# Side-chain swaps in a minibinder against a MarR family regulator

The target is a MarR family DNA-binding transcriptional regulator from Eubacteriales.

Target sequence: MADIQDDRKLEETITRELFTSFSNVRKLMGKVHSNRVLHPAEFMMLGAIHHGGGKCGEDKGEDCAPGVSISELCKRAHSTKSATSKMLKGLEEKDYIKRITDTRDRRVVYITLTETGNEIIQDSTKRIHEFMEKTIQKMGEEEARNLIHTLNRLYDAMQEVTKESDESSTL

Starting binder sequence: DPYYYFQMFFMLLNAAAKAEESGDEELIEKVEEALDAFDRFLEADDKGDEEEKEEAFSALFRFFSELENQ

Backbone model:
Amino acid sequence: MADIQDDRKLEETITRELFTSFSNVRKLMGKVHSNRVLHPAEFMMLGAIHHGGGKCGEDKGEDCAPGVSISELCKRAHSTKSATSKMLKGLEEKDYIKRITDTRDRRVVYITLTETGNEIIQDSTKRIHEFMEKTIQKMGEEEARNLIHTLNRLYDAMQEVTKESDESSTL
Amino acid sequence: DPYYYFQMFFMLLNAAAKAEESGDEELIEKVEEALDAFDRFLEADDKGDEEEKEEAFSALFRFFSELENQ
């Protein structure tokens, strides 16, 4: 009884400290994303437009669309046409996107980013990149590499435990 | 684009921190589902599974849209 209780107290202390450390880092990383210009859903829409322009190549030969079709954006946004149209209208009013009619087929309307829209996305991700770069500089390169090594050791230990549990279940 | 994925991840971490501070168990569960969708999104993108990638994207987009509207 005493040995079991002592082991439980030691494991609980280490586990609590580990959880607290992970939680503190996670919470701080979340606060770094204080974006004053874009709401998260707007950021995802602009990103979908940015990435969607690159999807035309492999499956469709040389025909590259000048942007992402409205029907594709509605599909990605879980098909509420009015909500998607409302967000696109707002982004267009902010000059983050523009509409392009295909000169060969006027039934098709594409959405692409303006230069301002591209800059807004790049500015958002640049803040995170700079924050992490400065953080690593404050830690020092050697300490950052030691952290990565220790995290990999933790992952390996967790994998070993998972493998042992599976083998024990077989018995 | 790695910056796009990093930004999505940080937005999710922000939502997770706010959910934990609020103590709202329903929001915490939705954030956990969104984190799972993000993992599926990255895996689908790596494997070239466009159908799963779209489904995971849709789940993430809905999560953030609902968070902003309510």
């Amino acid at each position: 009884m005493a040995d079991i209780q002592d082991d439980r107290k030691l494991e609980e202390t280490i586990t609590r400290e580990l959880f607290t450390s992970f939680s503190n880092v996670r919470k701080l990383m979340g606060k770094v994303h204080s974006n004053r210009v874009l709401h998260p859903a707007e950021f995802m829409m602009l990103g979908a437009i940015h990435h969607g322009g690159g999807k035309c190549g492999e499956d469709k030969g040389e025909d590259c669309a000048p942007g992402v079709s409205i029907s594709e954006l509605c599909k990605r946004a879980h098909s509420t046409k009015s909500a998607t149209s409302k967000m696109l209208k707002g982004l267009e009013e902010k000059d983050y996107i523009k509409r392009i009619t295909d000169t060969r087929d006027r039934r098709v309307v594409y959405i692409t980013l303006t230069e301002t829209g591209n800059e807004i996305i790049q500015d958002s991700t640049k803040r995170i990149h700079e924050f992490m770069e400065k953080t690593i500089q404050k830690m020092g390169e050697e300490e950052a590499r030691n952290l990565i090594h220790t995290l990999n050791r933790l992952y390996d230990a967790m994998q070993e435990v998972t493998k042992e549990s599976d083998e024990s279940s077989t018995l | 684009d790695p910056y796009y994925y990093f930004q999505m991840f940080f937005m999710l971490l922000n939502a997770a921190a706010k959910a934990e501070e609020s103590g709202d168990e329903e929001l915490i569960e939705k954030v956990e589902e969104a984190l799972d969708a993000f993992d599926r999104f990255l895996e689908a993108d790596d494997k070239g599974d466009e159908e799963e990638k779209e489904e995971a994207f849709s789940a993430l987009f809905r999560f953030f849209s609902e968070l902003e509207n309510q």

All structures and binding effects described here are computed predictions, not experimental measurements.

## Mutant 1: p.Tyr4His/p.Phe57Tyr

The swaps p.Tyr4His/p.Phe57Tyr leave predicted binding about the same, so the starting design remains the baseline. In binder helix 1, His4 keeps the tyrosine's contact with target Phe43 but loses Gly47 and His51. In helix 3, Tyr57 still lies against target Met44 and Ala48, trading contact with Arg76 for a hydrogen bond to the Met44 backbone. Elsewhere, binder Phe6 reaches target Ile128, and binder Met8 and Met11 reach target Met44. Gains and losses may cancel.

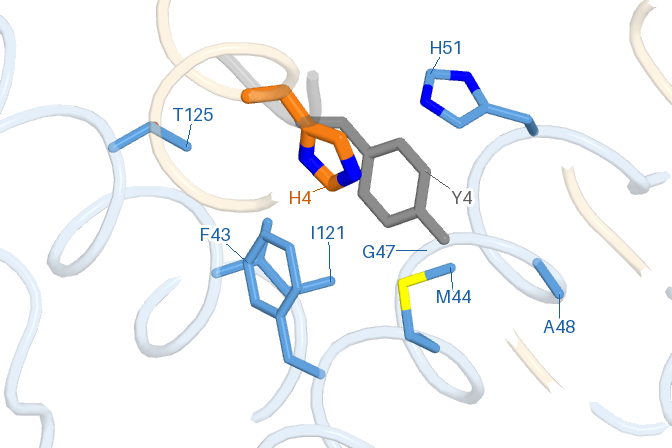
The p.Tyr4His swap, with the old side chain gray, the new one orange, and target residues including Phe43, Gly47 and His51 blue. Each close-up shows one of several predicted models, with close polar atoms joined by dashes; the text counts only contacts that most of the models share.

## Mutant 2: p.Tyr4Ala/p.Tyr5Phe

Making p.Tyr4Ala/p.Tyr5Phe is computed to be neutral, and neither swap is kept. Binder Tyr4 rests on target Phe43, Gly47 and His51, whereas Ala4 only grazes Phe43 and Thr125. Binder position 5 has no lasting target contact with either ring, while binder Ser58 gains contact with target His78. The ring at position 4 appears dispensable despite its packing.

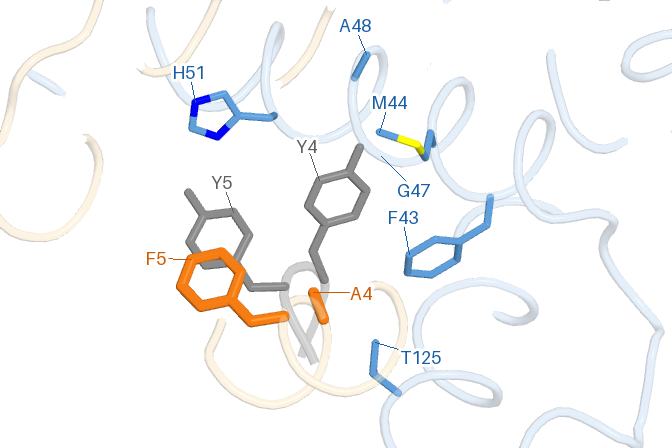
The p.Tyr4Ala/p.Tyr5Phe swaps with target Phe43, Gly47, His51 and Thr125.

## Mutant 3: p.Glu55Lys/p.Phe61Tyr

The pair p.Glu55Lys/p.Phe61Tyr is predicted to improve binding and becomes the baseline. In binder helix 3, neither glutamate nor lysine at position 55 engages the target consistently. Tyr61 occupies the phenylalanine's site among target Ala41, Met44, Met45 and Ala77, but lacks its contact with Met87. These contacts do not explain the gain, which could come from the charge reversal, the added hydroxyl or both.

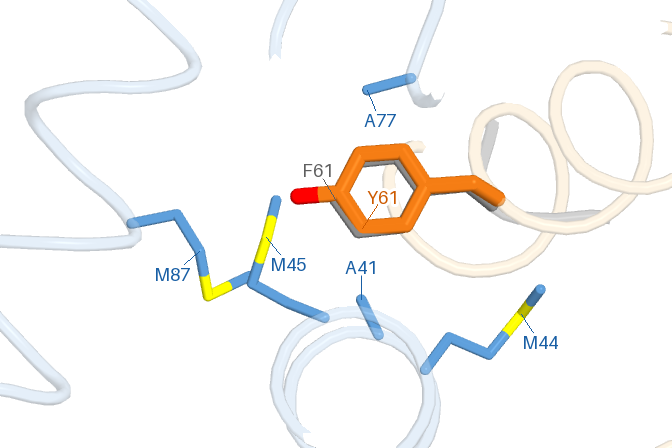
The p.Phe61Tyr swap among target Ala41, Met44, Met45, Ala77 and Met87.

## Mutant 4: p.Gln7Leu/p.Phe10Leu/p.Glu68Ile

With p.Gln7Leu/p.Phe10Leu/p.Glu68Ile, the modelled interface deteriorates, and the swaps are dropped. Binder Leu7 touches target His33, Phe43, Ser124 and Ile128 but cannot reproduce the glutamine's hydrogen bonds to His33 and Ser124. Binder Leu10 retains target Met29 and His33 while losing Ile128. Binder Ile68 stays against target His39, shedding both a hydrogen bond to it and a likely repulsion from Glu42.

The salt bridge from binder Glu20 to target Arg26 also disappears, and binder Phe6 gains contact with target Met29 as binder Leu13 loses it. No single swap can be blamed.

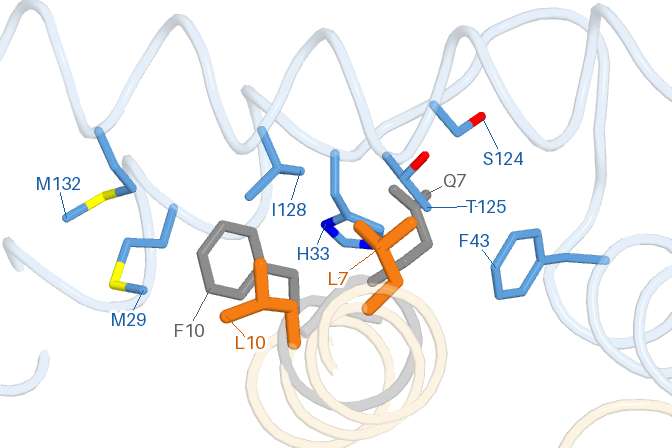
The p.Gln7Leu/p.Phe10Leu swaps beside target Met29, His33, Phe43, Ser124 and Ile128.

## Mutant 5: p.Gln7Phe

The p.Gln7Phe mutant is expected to be a weaker binder, so Gln7 stays. The glutamine lies against target Phe43 and hydrogen-bonds to His33 and Ser124. Phenylalanine touches all of these and Ile128, but forms no such bonds. A bulky nonpolar ring probably fits poorly here, perhaps covering polar target groups without offering them a partner.

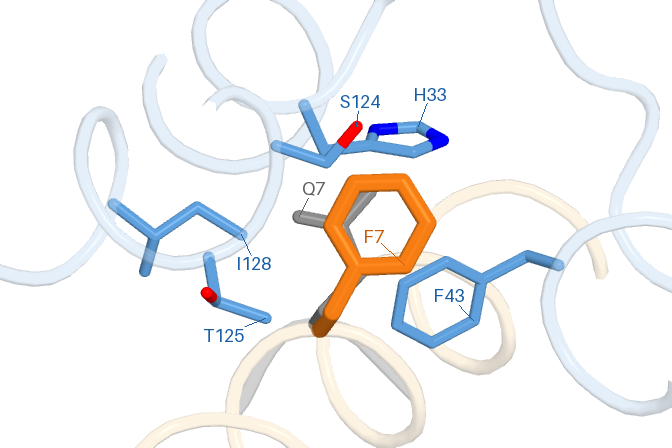
The p.Gln7Phe swap with target His33, Phe43, Ser124 and Ile128.

## Mutant 6: p.Ser58Gly/p.Tyr61Phe

By the model, p.Ser58Gly/p.Tyr61Phe is about as likely to bind as the baseline, which stands. Binder position 58 only brushes target Arg76, Ala77 and His78 as either serine or glycine, and Phe61 recovers target Met87. Binder Lys55 now meets target His78, while binder Gln7 loses its hydrogen bond to target Ser124. The Tyr61 hydroxyl seems unnecessary, at least alongside Gly58.

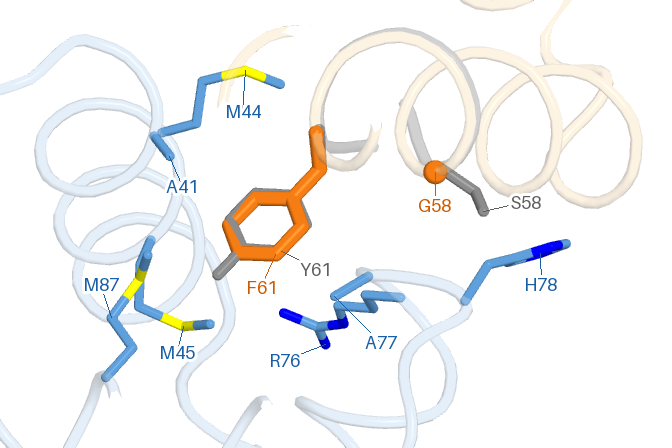
The p.Ser58Gly/p.Tyr61Phe swaps near target Met44, Arg76, Ala77, His78 and Met87.

## Mutant 7: p.Phe6Met/p.Ser65Val

The combination p.Phe6Met/p.Ser65Val is computed to be favorable and is carried forward. In binder helix 1, Met6 keeps the phenylalanine's contact with target Ile128 and extends to Met132. In helix 3, Val65 makes only glancing contact with target Ala41, as serine does. A flexible methionine may follow the nonpolar surface better than a rigid ring, although its effect cannot be separated from that of valine.

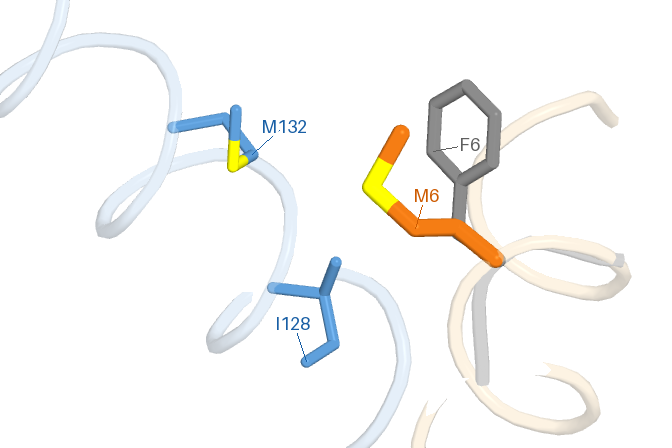
The p.Phe6Met swap beside target Ile128 and Met132.

## Mutant 8: p.Leu60Glu

Predicted binding is essentially unchanged by p.Leu60Glu, and the baseline keeps leucine. Both side chains lean on target Met44 from binder helix 3, while binder Gln7 shifts its hydrogen bond from target Ser124 to His33. Position 60 plausibly lies at the rim, where glutamate can pack with its methylene groups and leave its charge in water.

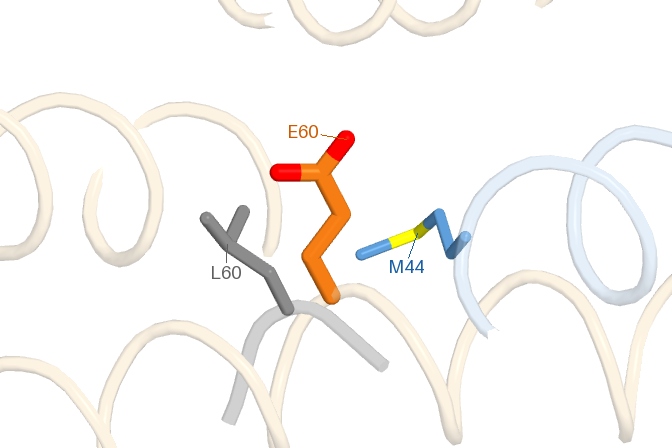
The p.Leu60Glu swap next to target Met44.

## Mutant 9: p.Ala17Asn

With p.Ala17Asn, the modelled interface improves, giving a new baseline. Ala17, in binder helix 1, scarcely reaches target Arg26. Asparagine hydrogen-bonds to Arg26 and to the backbone of target Lys27, and also rests against Lys27. Its short amide apparently has the reach and polarity to engage groups that a methyl leaves unused.

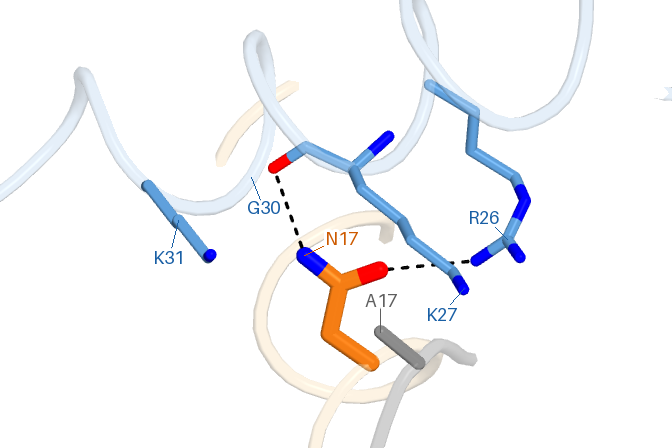
The p.Ala17Asn swap with target Arg26, Lys27, Gly30 and Lys31.

## Mutant 10: p.Phe64Lys

The p.Phe64Lys swap is predicted to impair binding severely and is discarded. Phe64, in binder helix 3, covers a nonpolar patch formed by target Pro40, Ala41 and Met44. The lysine mutant cannot be placed reliably on the target, so its contacts are unknown. A likely cause is the cost of removing a charged amine from water with no partner on that patch to compensate.

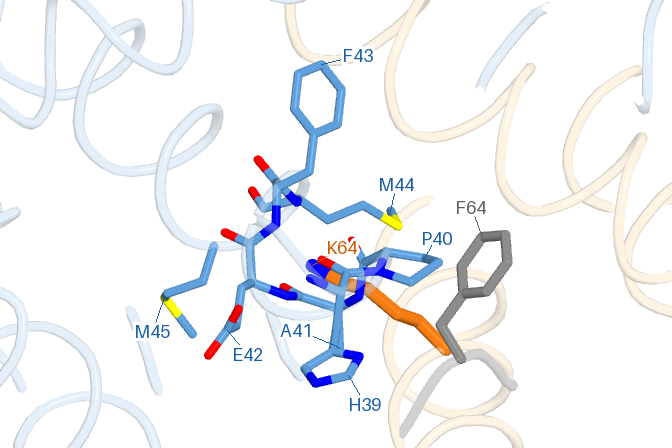
The p.Phe64Lys mutant laid onto the baseline pose, near target Pro40, Ala41 and Met44.

## Mutant 11: p.Phe57Trp/p.Leu60Ile/p.Glu68Met

The p.Phe57Trp/p.Leu60Ile/p.Glu68Met mutant is expected to be a stronger binder, and all three helix 3 swaps enter the baseline. Binder Trp57 keeps target Met44, Ala48 and Arg76 and adds Ala77, while Ile60 preserves the leucine's contact with target Met44. Binder Met68 gives up a hydrogen bond to the target Ala41 backbone but packs against Ala41 and Met87 as well as His39.

New hydrogen bonds also link binder Ser58 to target His78 and binder Arg62 to the target Ala77 backbone. Broader coverage of this methionine-rich surface may underlie the gain, but no swap is isolated.

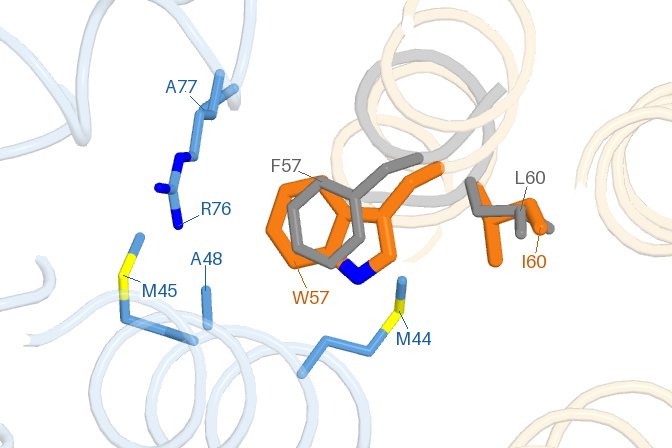
The p.Phe57Trp/p.Leu60Ile swaps with target Met44, Ala48, Arg76 and Ala77.

## Mutant 12: p.Tyr3Ser

The p.Tyr3Ser swap is computed to make little difference and is not retained. At the start of binder helix 1, Tyr3 spans target Thr125, Ile128 and His129, whereas serine reaches only Thr125. Binder Gln7 gains a hydrogen bond to the target Thr125 backbone, and binder Phe9 meets target Met29. Either these adjustments compensate or the ring contributes little.

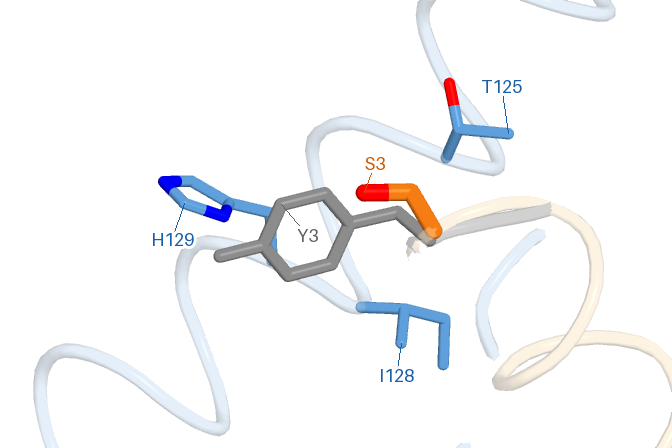
The p.Tyr3Ser swap beside target Thr125, Ile128 and His129.

## Mutant 13: p.Arg62His

After p.Arg62His, the modelled interface is comparable to that of the baseline, which keeps arginine. Arg62, in binder helix 3, lies against target His78 and hydrogen-bonds to the Ala77 backbone. Histidine keeps that bond, adds bonds to the His78 backbone and to Ser79, and rests on Ser79. However, binder Ser58 loses its bond to target His78. Extra hydrogen bonds along this loop may yield little because water competes for the same groups.

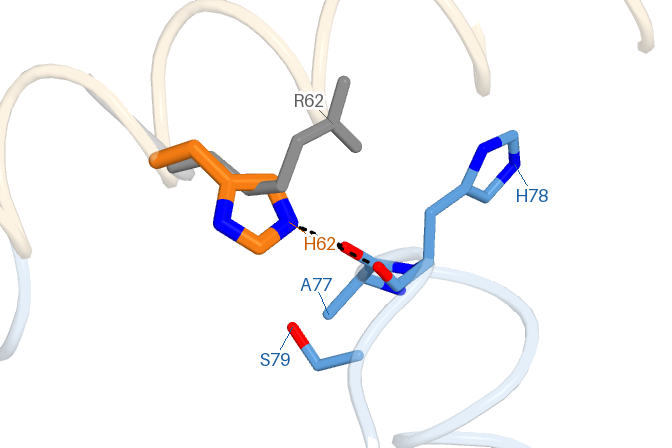
The p.Arg62His swap with target Ala77, His78 and Ser79.

## Mutant 14: p.Asn17Ala/p.Tyr61Phe

The double reversion p.Asn17Ala/p.Tyr61Phe is less likely to bind, by the model, and is set aside. Binder Ala17 loses the hydrogen bonds to target Arg26 and Lys27. Binder Phe61 touches the same target residues as Tyr61, which in this baseline include Met87. Binder Arg62 loses its bond to target Ala77, and binder Glu54 is no longer near the like charge of target Glu72. Given mutants 6 and 9, losing Asn17 is the more probable cause.

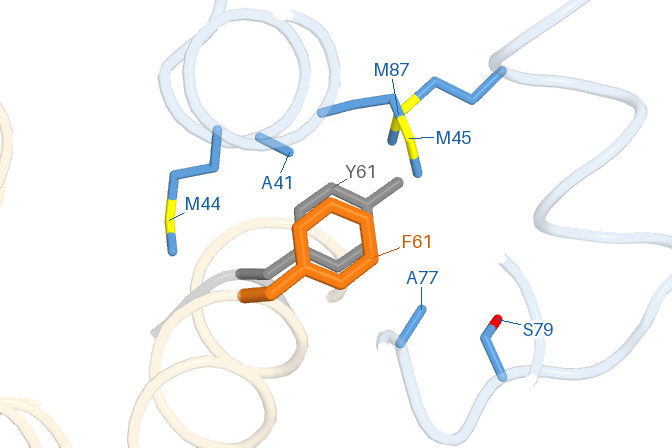
The p.Tyr61Phe swap among target Ala41, Met44, Met45, Ala77 and Met87.

## Mutant 15: p.Lys55Gln/p.Arg62Trp

The p.Lys55Gln/p.Arg62Trp mutant is expected to bind about as well as the baseline and is not adopted. Binder Gln55 settles against target His78, which lysine only skims. Binder Trp62 keeps the bond to the target Ala77 backbone but shifts its packing from His78 to Ser79. Binder Ser58 redirects its hydrogen bond from target His78 to the Ala77 backbone. This region seems to accept quite different side chains.

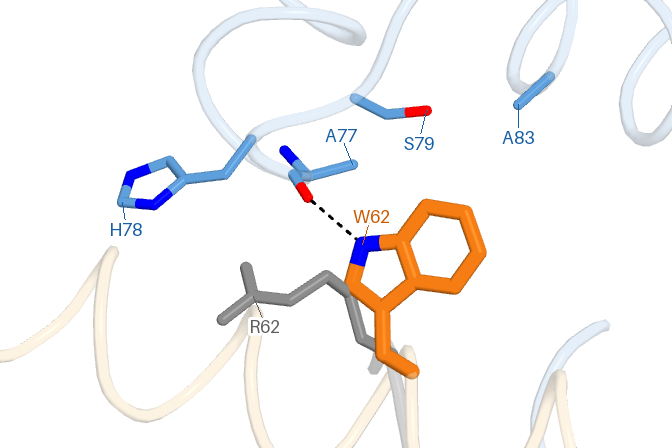
The p.Arg62Trp swap near target Ala77, His78, Ser79 and Ala83.

## Mutant 16: p.Gln7Ala/p.Ser58Gly/p.Arg62Asn

Together, p.Gln7Ala/p.Ser58Gly/p.Arg62Asn have no clear effect on predicted binding, and the baseline holds. Binder Ala7 retains target Phe43 but loses Ile128 and the hydrogen bond to Ser124. Binder Gly58 and Asn62 both let go of target His78, although the bond from position 62 to the target Ala77 backbone persists. The lost hydrogen bonds appear dispensable, suggesting that the trouble in mutant 5 is nonpolar bulk rather than the absence of glutamine.

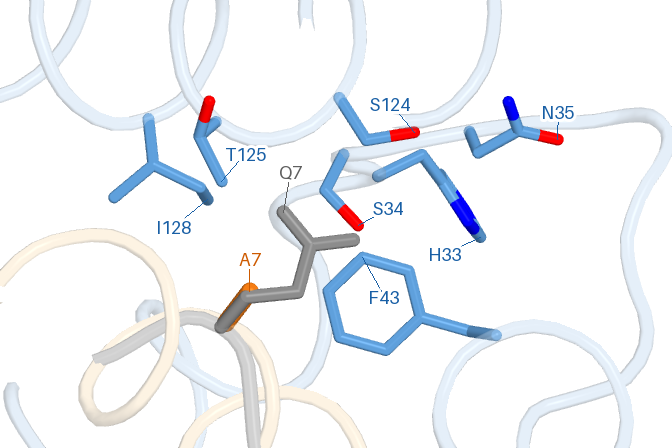
The p.Gln7Ala swap with target His33, Phe43, Ser124 and Ile128.

## Mutant 17: p.Tyr4Glu/p.Phe64Leu

The swaps p.Tyr4Glu/p.Phe64Leu are computed to be neutral and are not carried forward. Binder Glu4 keeps target Phe43, loses Gly47 and hydrogen-bonds to His51. Binder Leu64 covers target Pro40, Ala41 and Met44 just as phenylalanine does. Elsewhere, binder Ser58 loses its bond to target His78, binder Met68 leaves target Ala41, and binder Glu54 is no longer close to target Glu72. Set against mutant 10, this suggests that position 64 needs a nonpolar side chain, though not necessarily a ring.

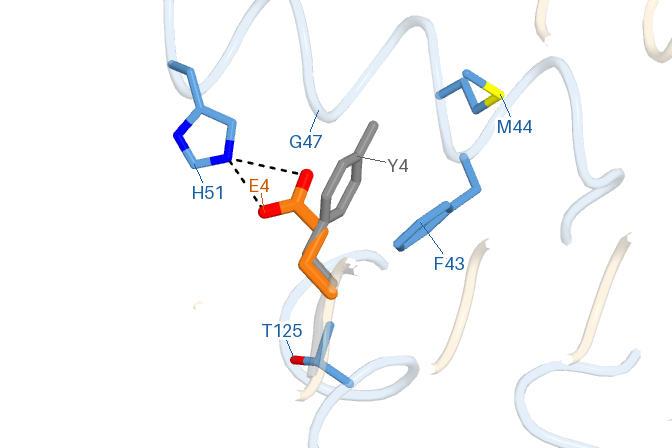
The p.Tyr4Glu swap beside target Phe43, Gly47 and His51.

## The accumulated swaps

The best design overall is mutant 11, which carries p.Phe6Met/p.Ala17Asn/p.Glu55Lys/p.Phe57Trp/p.Leu60Ile/p.Phe61Tyr/p.Ser65Val/p.Glu68Met. It is expected to be a much stronger binder than the starting design, and its interface is modelled with confidence.

Final binder sequence: DPYYYMQMFFMLLNAANKAEESGDEELIEKVEEALDAFDRFLEADDKGDEEEKEKAWSAIYRFFVELMNQ

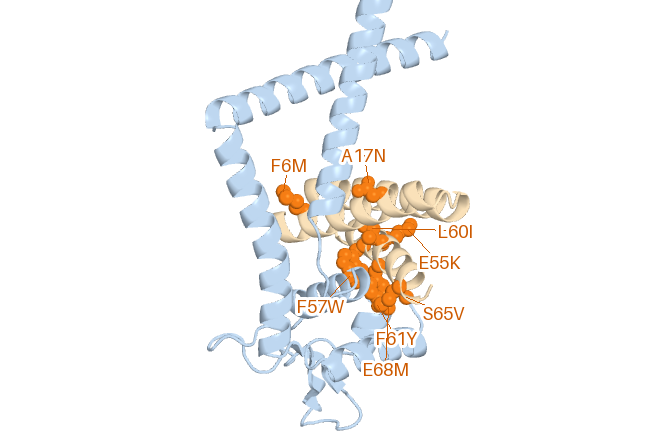
The whole final complex, with the target pale blue, the binder pale orange and side chains that differ from the start as orange spheres.

## What the predictions favor against this target

The predictions favor a hydrophobic face on binder helix 3, centered on target Met44. Aromatic residues at binder positions 57 and 61 and phenylalanine or leucine at 64 cover this surface. Binder Trp57 and Met68 extend the packing toward target Ala77 and Met87, although their benefit is seen only jointly with Ile60.

On binder helix 1, the best-supported gain is Asn17, a small amide facing target Arg26 and Lys27, beside the salt bridge from binder Glu20 to Arg26. Nonpolar packing completes this side, with binder Met6 on target Ile128 and Met132, and binder Phe10 on target Met29, Val32, Ile128 and Phe131. Neither position is tested alone.

Binder positions 3, 4, 58, 60 and 62 tolerate varied side chains, and extra contacts around target His78 and Ser79 bring no clear predicted benefit by themselves. The predictions argue against lysine, and presumably other charges, at binder position 64, against a bulky hydrophobe at 7, where glutamine or alanine serves, and against trimming Asn17 to alanine.